# Side-chain swaps in a nanobody against a DUF4406 domain-containing protein

The target is a DUF4406 domain-containing protein, possibly a single domain of it: MTIKTIPLPRVSLYLAGPITGNPDYKEQFEAAAKMMRWSGYDAFNPAKTLPKYTPQTQARHNRKPYILPEPTWHDWMRAALAALGRVDGVALLDGWADSTGARWEERIAREVLALPVLPVTGWIELGGLLP

The starting nanobody, numbered sequentially rather than by an antibody scheme: QVQLQESGGGLVQAGGSLRLSCAASGSIFSLPAMGWYRQAPGKEREFVATIILRRITEYADSVKGRFTISRDNAKNTVYLQMNSLKPEDTAVYYCAVGVYLRGRGVVEFRYWGQGTQVTVSS

Every structure and binding outcome here is a computed prediction, with no measurement behind it.

## R102F, G105V and Y111V

In the binder's CDR3, R102 rests against target L8 and Y41 and hydrogen-bonds to the backbone of S39, I124 and L126. Binder G105 shares a backbone hydrogen bond with target L8, while binder Y111 has no steady partner. What do the hydrophobic swaps R102F, G105V and Y111V do?

The variant is predicted to bind far more weakly, with no reliable pose, so the starting design remains the current lead. A branched valine may distort the backbone bond at 105, though the swaps cannot be judged separately.

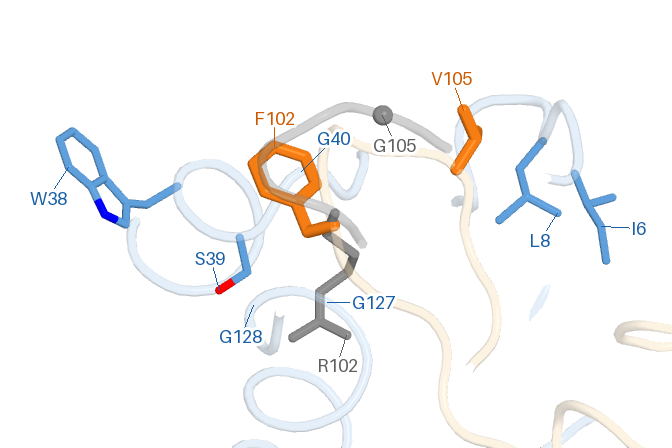
R102F and G105V near target L8, S39 and G127, with old side chains gray, new ones orange and target residues blue. In every panel, a dashed line is a polar contact in that particular model; a bond that most other predictions lack is treated as absent in the text.

## I56R and E58S

In CDR2, I56 lies against target P9 and D88, and binder E58 grazes that proline. How does a more positive loop fare, with I56R and E58S?

Predicted binding is much weaker, and no convincing complex forms. The old contacts do not explain this, since arginine seems a reasonable neighbor for an aspartate.

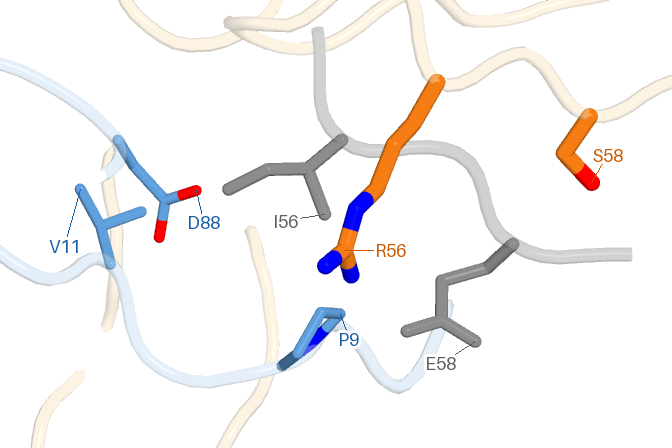
I56R and E58S beside target P9, V11 and D88.

## I56H and V107Q

Binder V107 pairs its backbone with target I6 and touches both I6 and L8. What if V107Q joins I56H, which replaces the isoleucine beside target P9 and D88?

This variant is expected to bind far more weakly, and its placement is uncertain. Polar glutamine plausibly suits the target's two aliphatic side chains poorly, although the histidine may contribute.

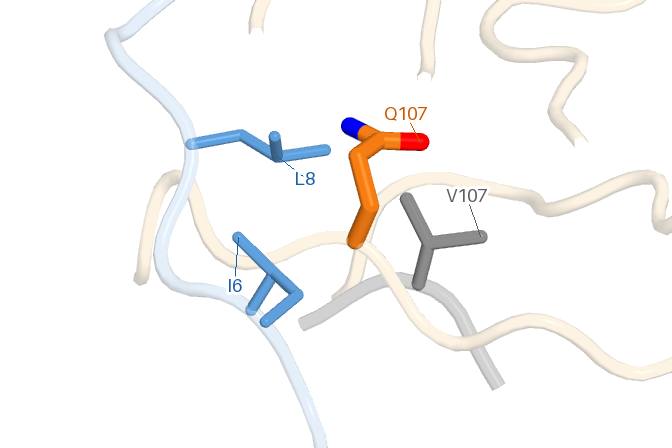
V107Q beside target I6 and L8.

## L53N, R54G and R104L

Binder L53 nestles against target V11 and W123, whereas binder R54 and R104 make no lasting contact. What follows from L53N, R54G and R104L?

Much weaker binding is predicted, without a dependable pose. Asparagine would cover that hydrophobic patch poorly, and the adjacent glycine may loosen CDR2.

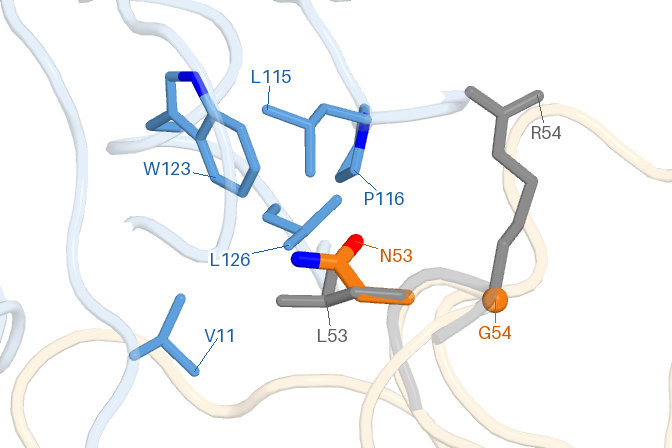
L53N and R54G, overlaid on the earlier design's pose, near target V11 and W123.

## F29S, R102G and F109L

Binder F109 makes a backbone hydrogen bond with target K4 and leans on I6. Binder R102 reaches target L8, Y41 and nearby backbone, while binder F29 has no steady contact. How do the smaller side chains of F29S, R102G and F109L compare?

The variant is predicted to bind far more weakly and cannot be placed with confidence. Glycine may make CDR3 too flexible, and leucine may cover target I6 less well.

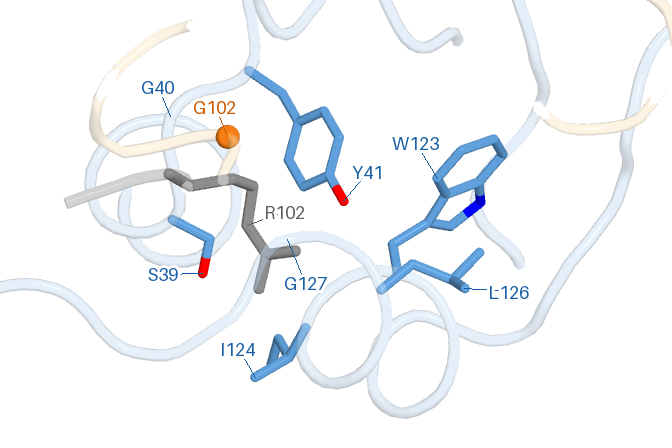
R102G among target S39, Y41, I124 and L126.

## L53F and Y100H

Binder Y100 touches target L8, L126 and G127, and binder L53 meets target V11 and W123. What happens with new rings at both positions, L53F and Y100H?

The pair is predicted to bind more weakly than the current lead. F53 keeps target W123 and trades V11 for P116, L118 and L126, while H100 retains only target L126. Binder R102 loses its hydrogen bonds to the target backbone, although contacts with target T2 and V11 appear elsewhere. The smaller, more polar histidine may support CDR3 less well, or the bulkier phenylalanine may displace it.

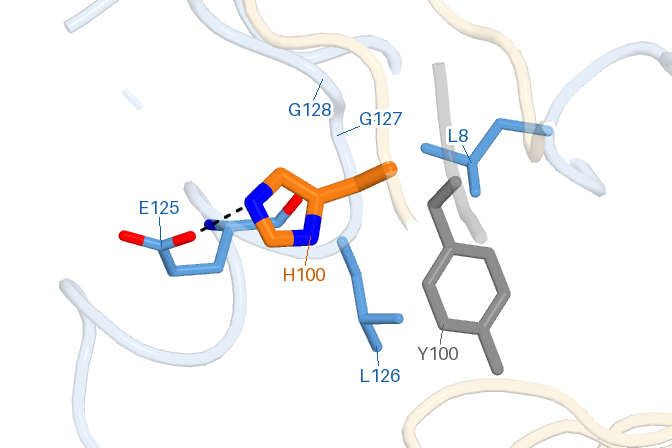
Y100H near target L8, L126 and G127.

## R102F, V106D and F109V

Binder V106 lies along target T5 and I6, binder F109 holds target K4 and I6, and binder R102 sits by target L8 and Y41. Where do R102F, V106D and F109V take the design?

Modelled binding is weaker, and the pose shifts. F102 settles against target V11, Y41 and L126, with a backbone bond to L126. D106 and V109 hardly reach the target, however, and the bond from 109 to target K4 is gone. The likely cost is a poorer fit along the target's N-terminal strand.

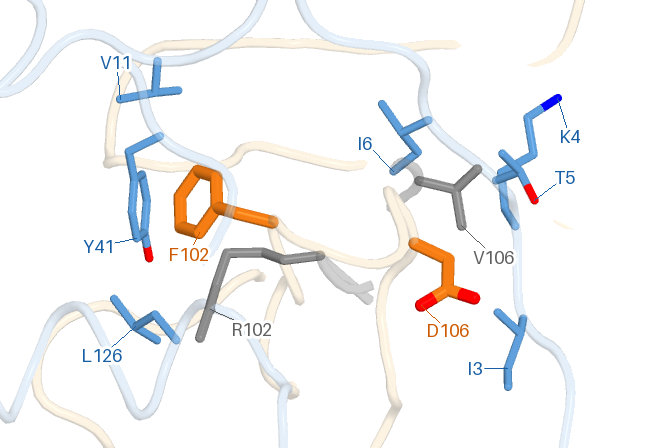
R102F and V106D with target T5, I6, V11, Y41 and L126.

## S27G, L31M and G105A

In CDR1, S27 has no steady partner and L31 touches target P116, L118 and L126. Binder G105 bonds to the backbone of target L8. What comes of S27G, L31M and G105A?

The prediction is far weaker binding, with no trustworthy pose. Even a methyl group may be too much at 105, perhaps because the loop needs glycine's backbone angles, but the CDR1 swaps could also matter.

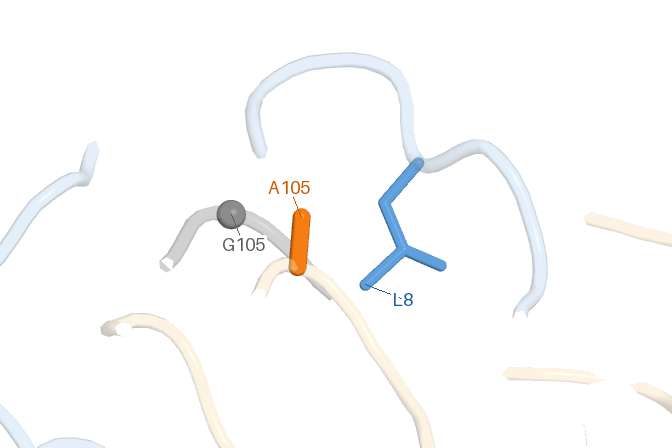
G105A beside target L8.

## G105R and E108P

Binder E108 rests on target T5, along the stretch where binder G105 pairs with target L8. How does this stretch respond to G105R and E108P?

Computed binding weakens sharply, and no clear arrangement emerges. Proline lacks an amide hydrogen and restricts the backbone, while arginine removes glycine's freedom, so either could upset the pairing between the chains.

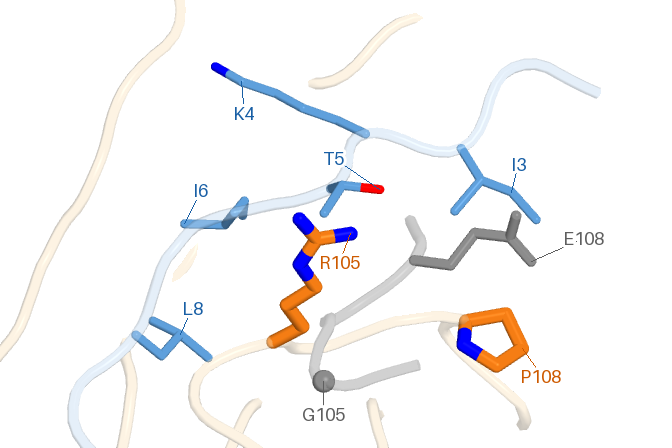
G105R and E108P along target K4, T5, I6 and L8.

## I28V, L31I and V106S

Binder I28 makes no stable contact, L31 meets the target patch around L118, and V106 covers target T5 and I6. What is the effect of I28V, L31I and V106S?

This variant is predicted to bind much more weakly and finds no settled position. Serine offers less hydrophobic surface than valine and favors strands less, which may loosen the pairing. Altered branching at 31 is another possible cause.

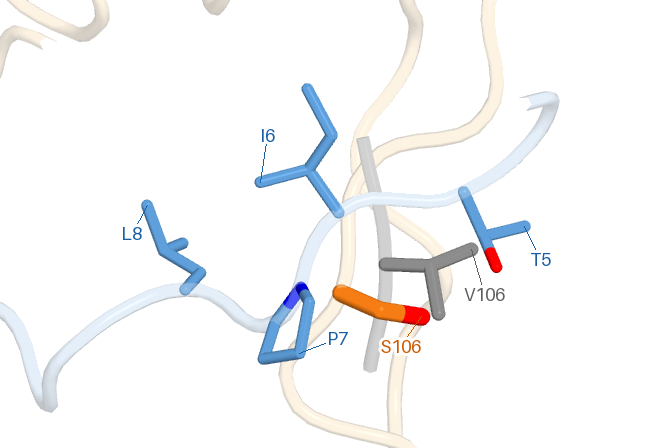
V106S next to target T5, I6 and P7.

## L31I, L53P and R55P

Binder R55 hydrogen-bonds to the backbone of target L113 and touches L115. Binder L31 and L53 cover the hydrophobic surface around target L126 and W123. What do L31I, L53P and R55P bring?

They bring far weaker predicted binding and no credible pose. Two prolines probably reshape CDR2, and proline cannot supply arginine's side-chain hydrogen bond.

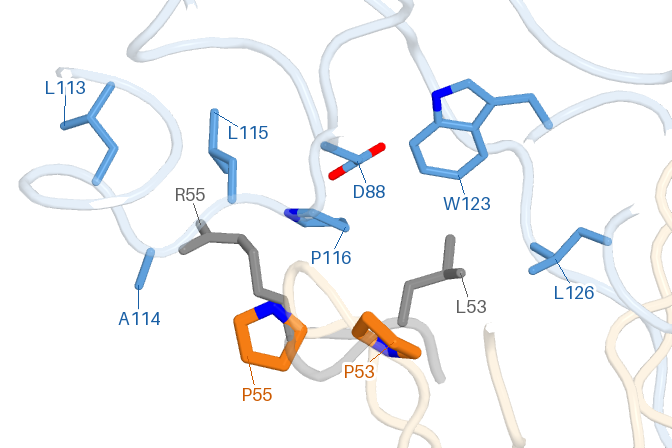
L53P and R55P, overlaid on the earlier design's pose, near target L113, L115 and W123.

## R55D and F109L

R55D reverses the binder's charge beside target L113 and L115, and F109L removes its ring from target I6. Which way does the prediction move?

It moves to much weaker binding, with the pose unresolved. Aspartate cannot donate a hydrogen bond to a backbone carbonyl and may be repelled by target D88, though F109L could share the blame.

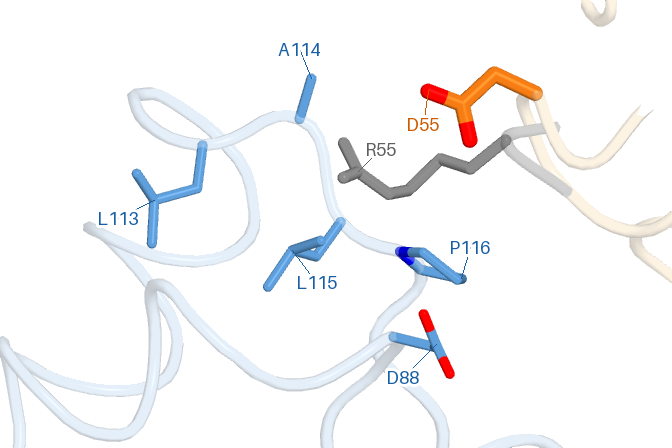
R55D near target D88, L113 and L115.

## R54M and F109V

Binder R54 has no regular partner, while F109 engages target K4 and I6. What should we expect from R54M with F109V?

The variant is predicted to bind far more weakly, and no reliable complex appears. Suspicion falls on the short valine, since 109 is the position in contact, but an indirect effect of R54M remains possible.

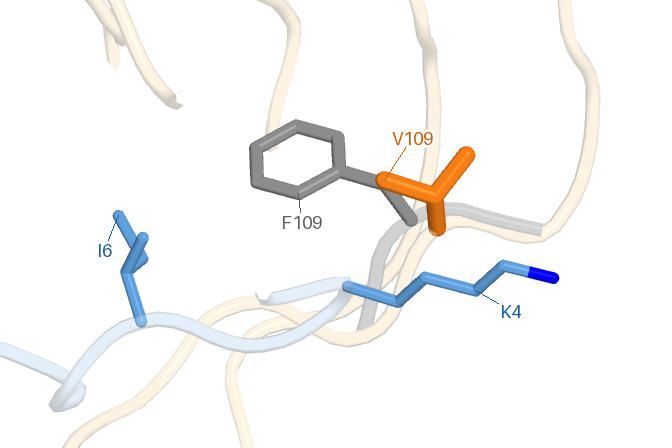
F109V, overlaid on the earlier design's pose, beside target K4 and I6.

## L31M, E58S and R102P

Binder L31 touches target P116, L118 and L126, and binder E58 skims target P9. Binder R102 contacts target L8 and Y41 and bonds to the backbone of S39, I124 and L126. What do L31M, E58S and R102P do together?

The variant is predicted to bind more tightly and becomes the current lead, carrying all three swaps forward. P102 gives up the arginine's hydrogen bonds and rests on target Y41 and L126. M31 keeps only target L126, and S58 just brushes target I6, P7 and L8. Elsewhere, CDR2 gains contacts with target L8, V11 and P116, while binder T50, I52 and Y100 let go of target I6, P9 and G127, respectively.

Proline may hold CDR3 in a suitable shape while offering a compact hydrophobic surface. No variant isolates it, so the credit belongs to the group.

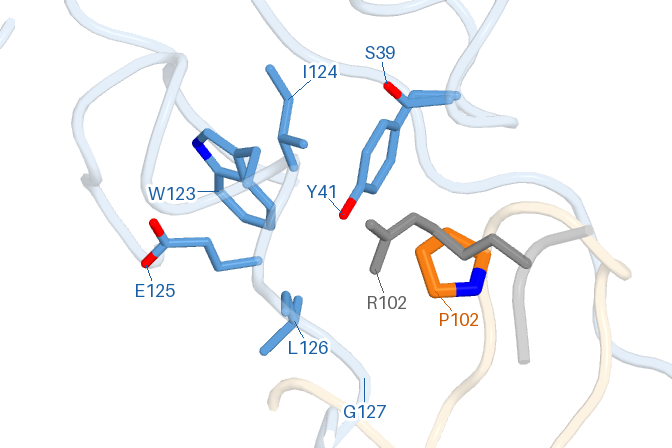
R102P among target S39, Y41 and L126.

## V107Y and F109L

In the current lead, V107 bonds to the backbone of target I6 and touches L8, while F109 bonds to target K4 and touches I6. What if V107Y adds a ring as F109L removes one?

Binding is predicted to be far weaker, with no secure pose, and the current lead stands. Tyrosine may crowd the paired strands. F109L has also appeared in other large predicted losses, though never alone.

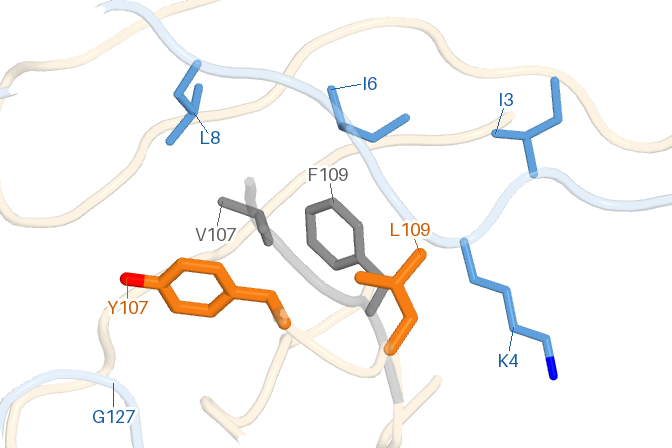
V107Y and F109L, overlaid on the earlier design's pose, along target K4, I6 and L8.

## I56R and G103A

Binder I56 now touches target P9, V11 and D88, and binder G103 shares a backbone hydrogen bond with target S39. How do I56R and G103A fare?

Tighter binding is predicted, and both swaps join the current lead. R56 forms a salt bridge with target D88 and hydrogen-bonds to the backbone of P9 and R10. A103 keeps the bond to target S39, while binder L53 loses target P116.

Arginine's new polar contacts are a plausible cause, and alanine may steady the loop. Yet I56R with E58S gives a large predicted loss in the starting design, and both are present here. Their effect appears to depend on the residues at 31, 102 or 103.

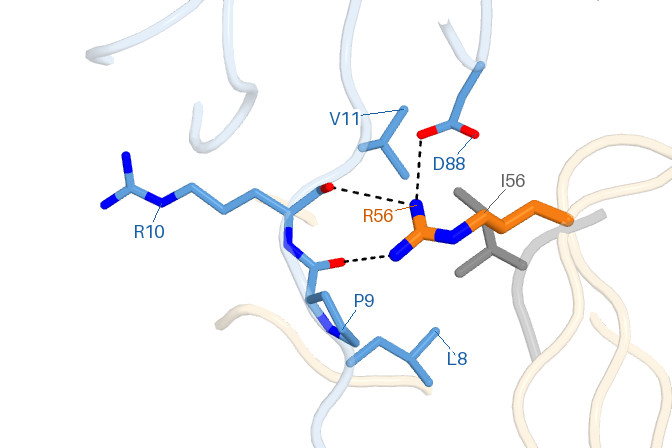
I56R with target P9, R10, V11 and D88.

## What the target asks of a binder

The best design carries L31M, I56R, E58S, R102P and G103A: QVQLQESGGGLVQAGGSLRLSCAASGSIFSMPAMGWYRQAPGKEREFVATIILRRRTSYADSVKGRFTISRDNAKNTVYLQMNSLKPEDTAVYYCAVGVYLPARGVVEFRYWGQGTQVTVSS

It is predicted to bind far more tightly than the starting nanobody, with moderate confidence in the modelled interface.

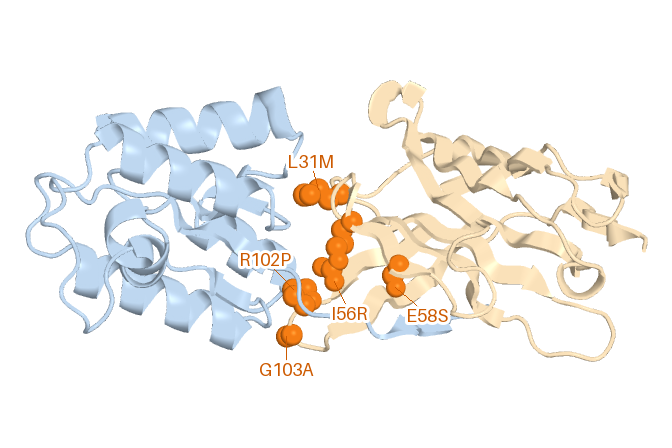
The whole final complex, with the target pale blue, the binder pale orange and the side chains that differ from the start as orange spheres.

The predictions favor a CDR3 that runs alongside the target's N-terminal strand, with binder G105, V107 and F109 bonding backbone to backbone with target L8, I6 and K4. They favor keeping glycine at 105, valines at 106 and 107, and phenylalanine at 109, although the final contacts do not explain the preference for that ring. Binder framework residues Y37, F47 and W112 flank the same target segment.

Nearby, they favor hydrophobic cover from binder I52, L53 and Y100 over target L8, V11 and W123, and a compact proline at 102 against target Y41. With the other retained swaps in place, arginine at 56 suits target D88, and alanine at 103 preserves the backbone bond to target S39.

The predictions disfavor variants with a side chain at 105, polar residues at 106 or 107, smaller residues at 109, aspartate at 55, or proline at 53, 55 or 108. Because every swap comes with others, each preference is an inference that may change with the surrounding loops.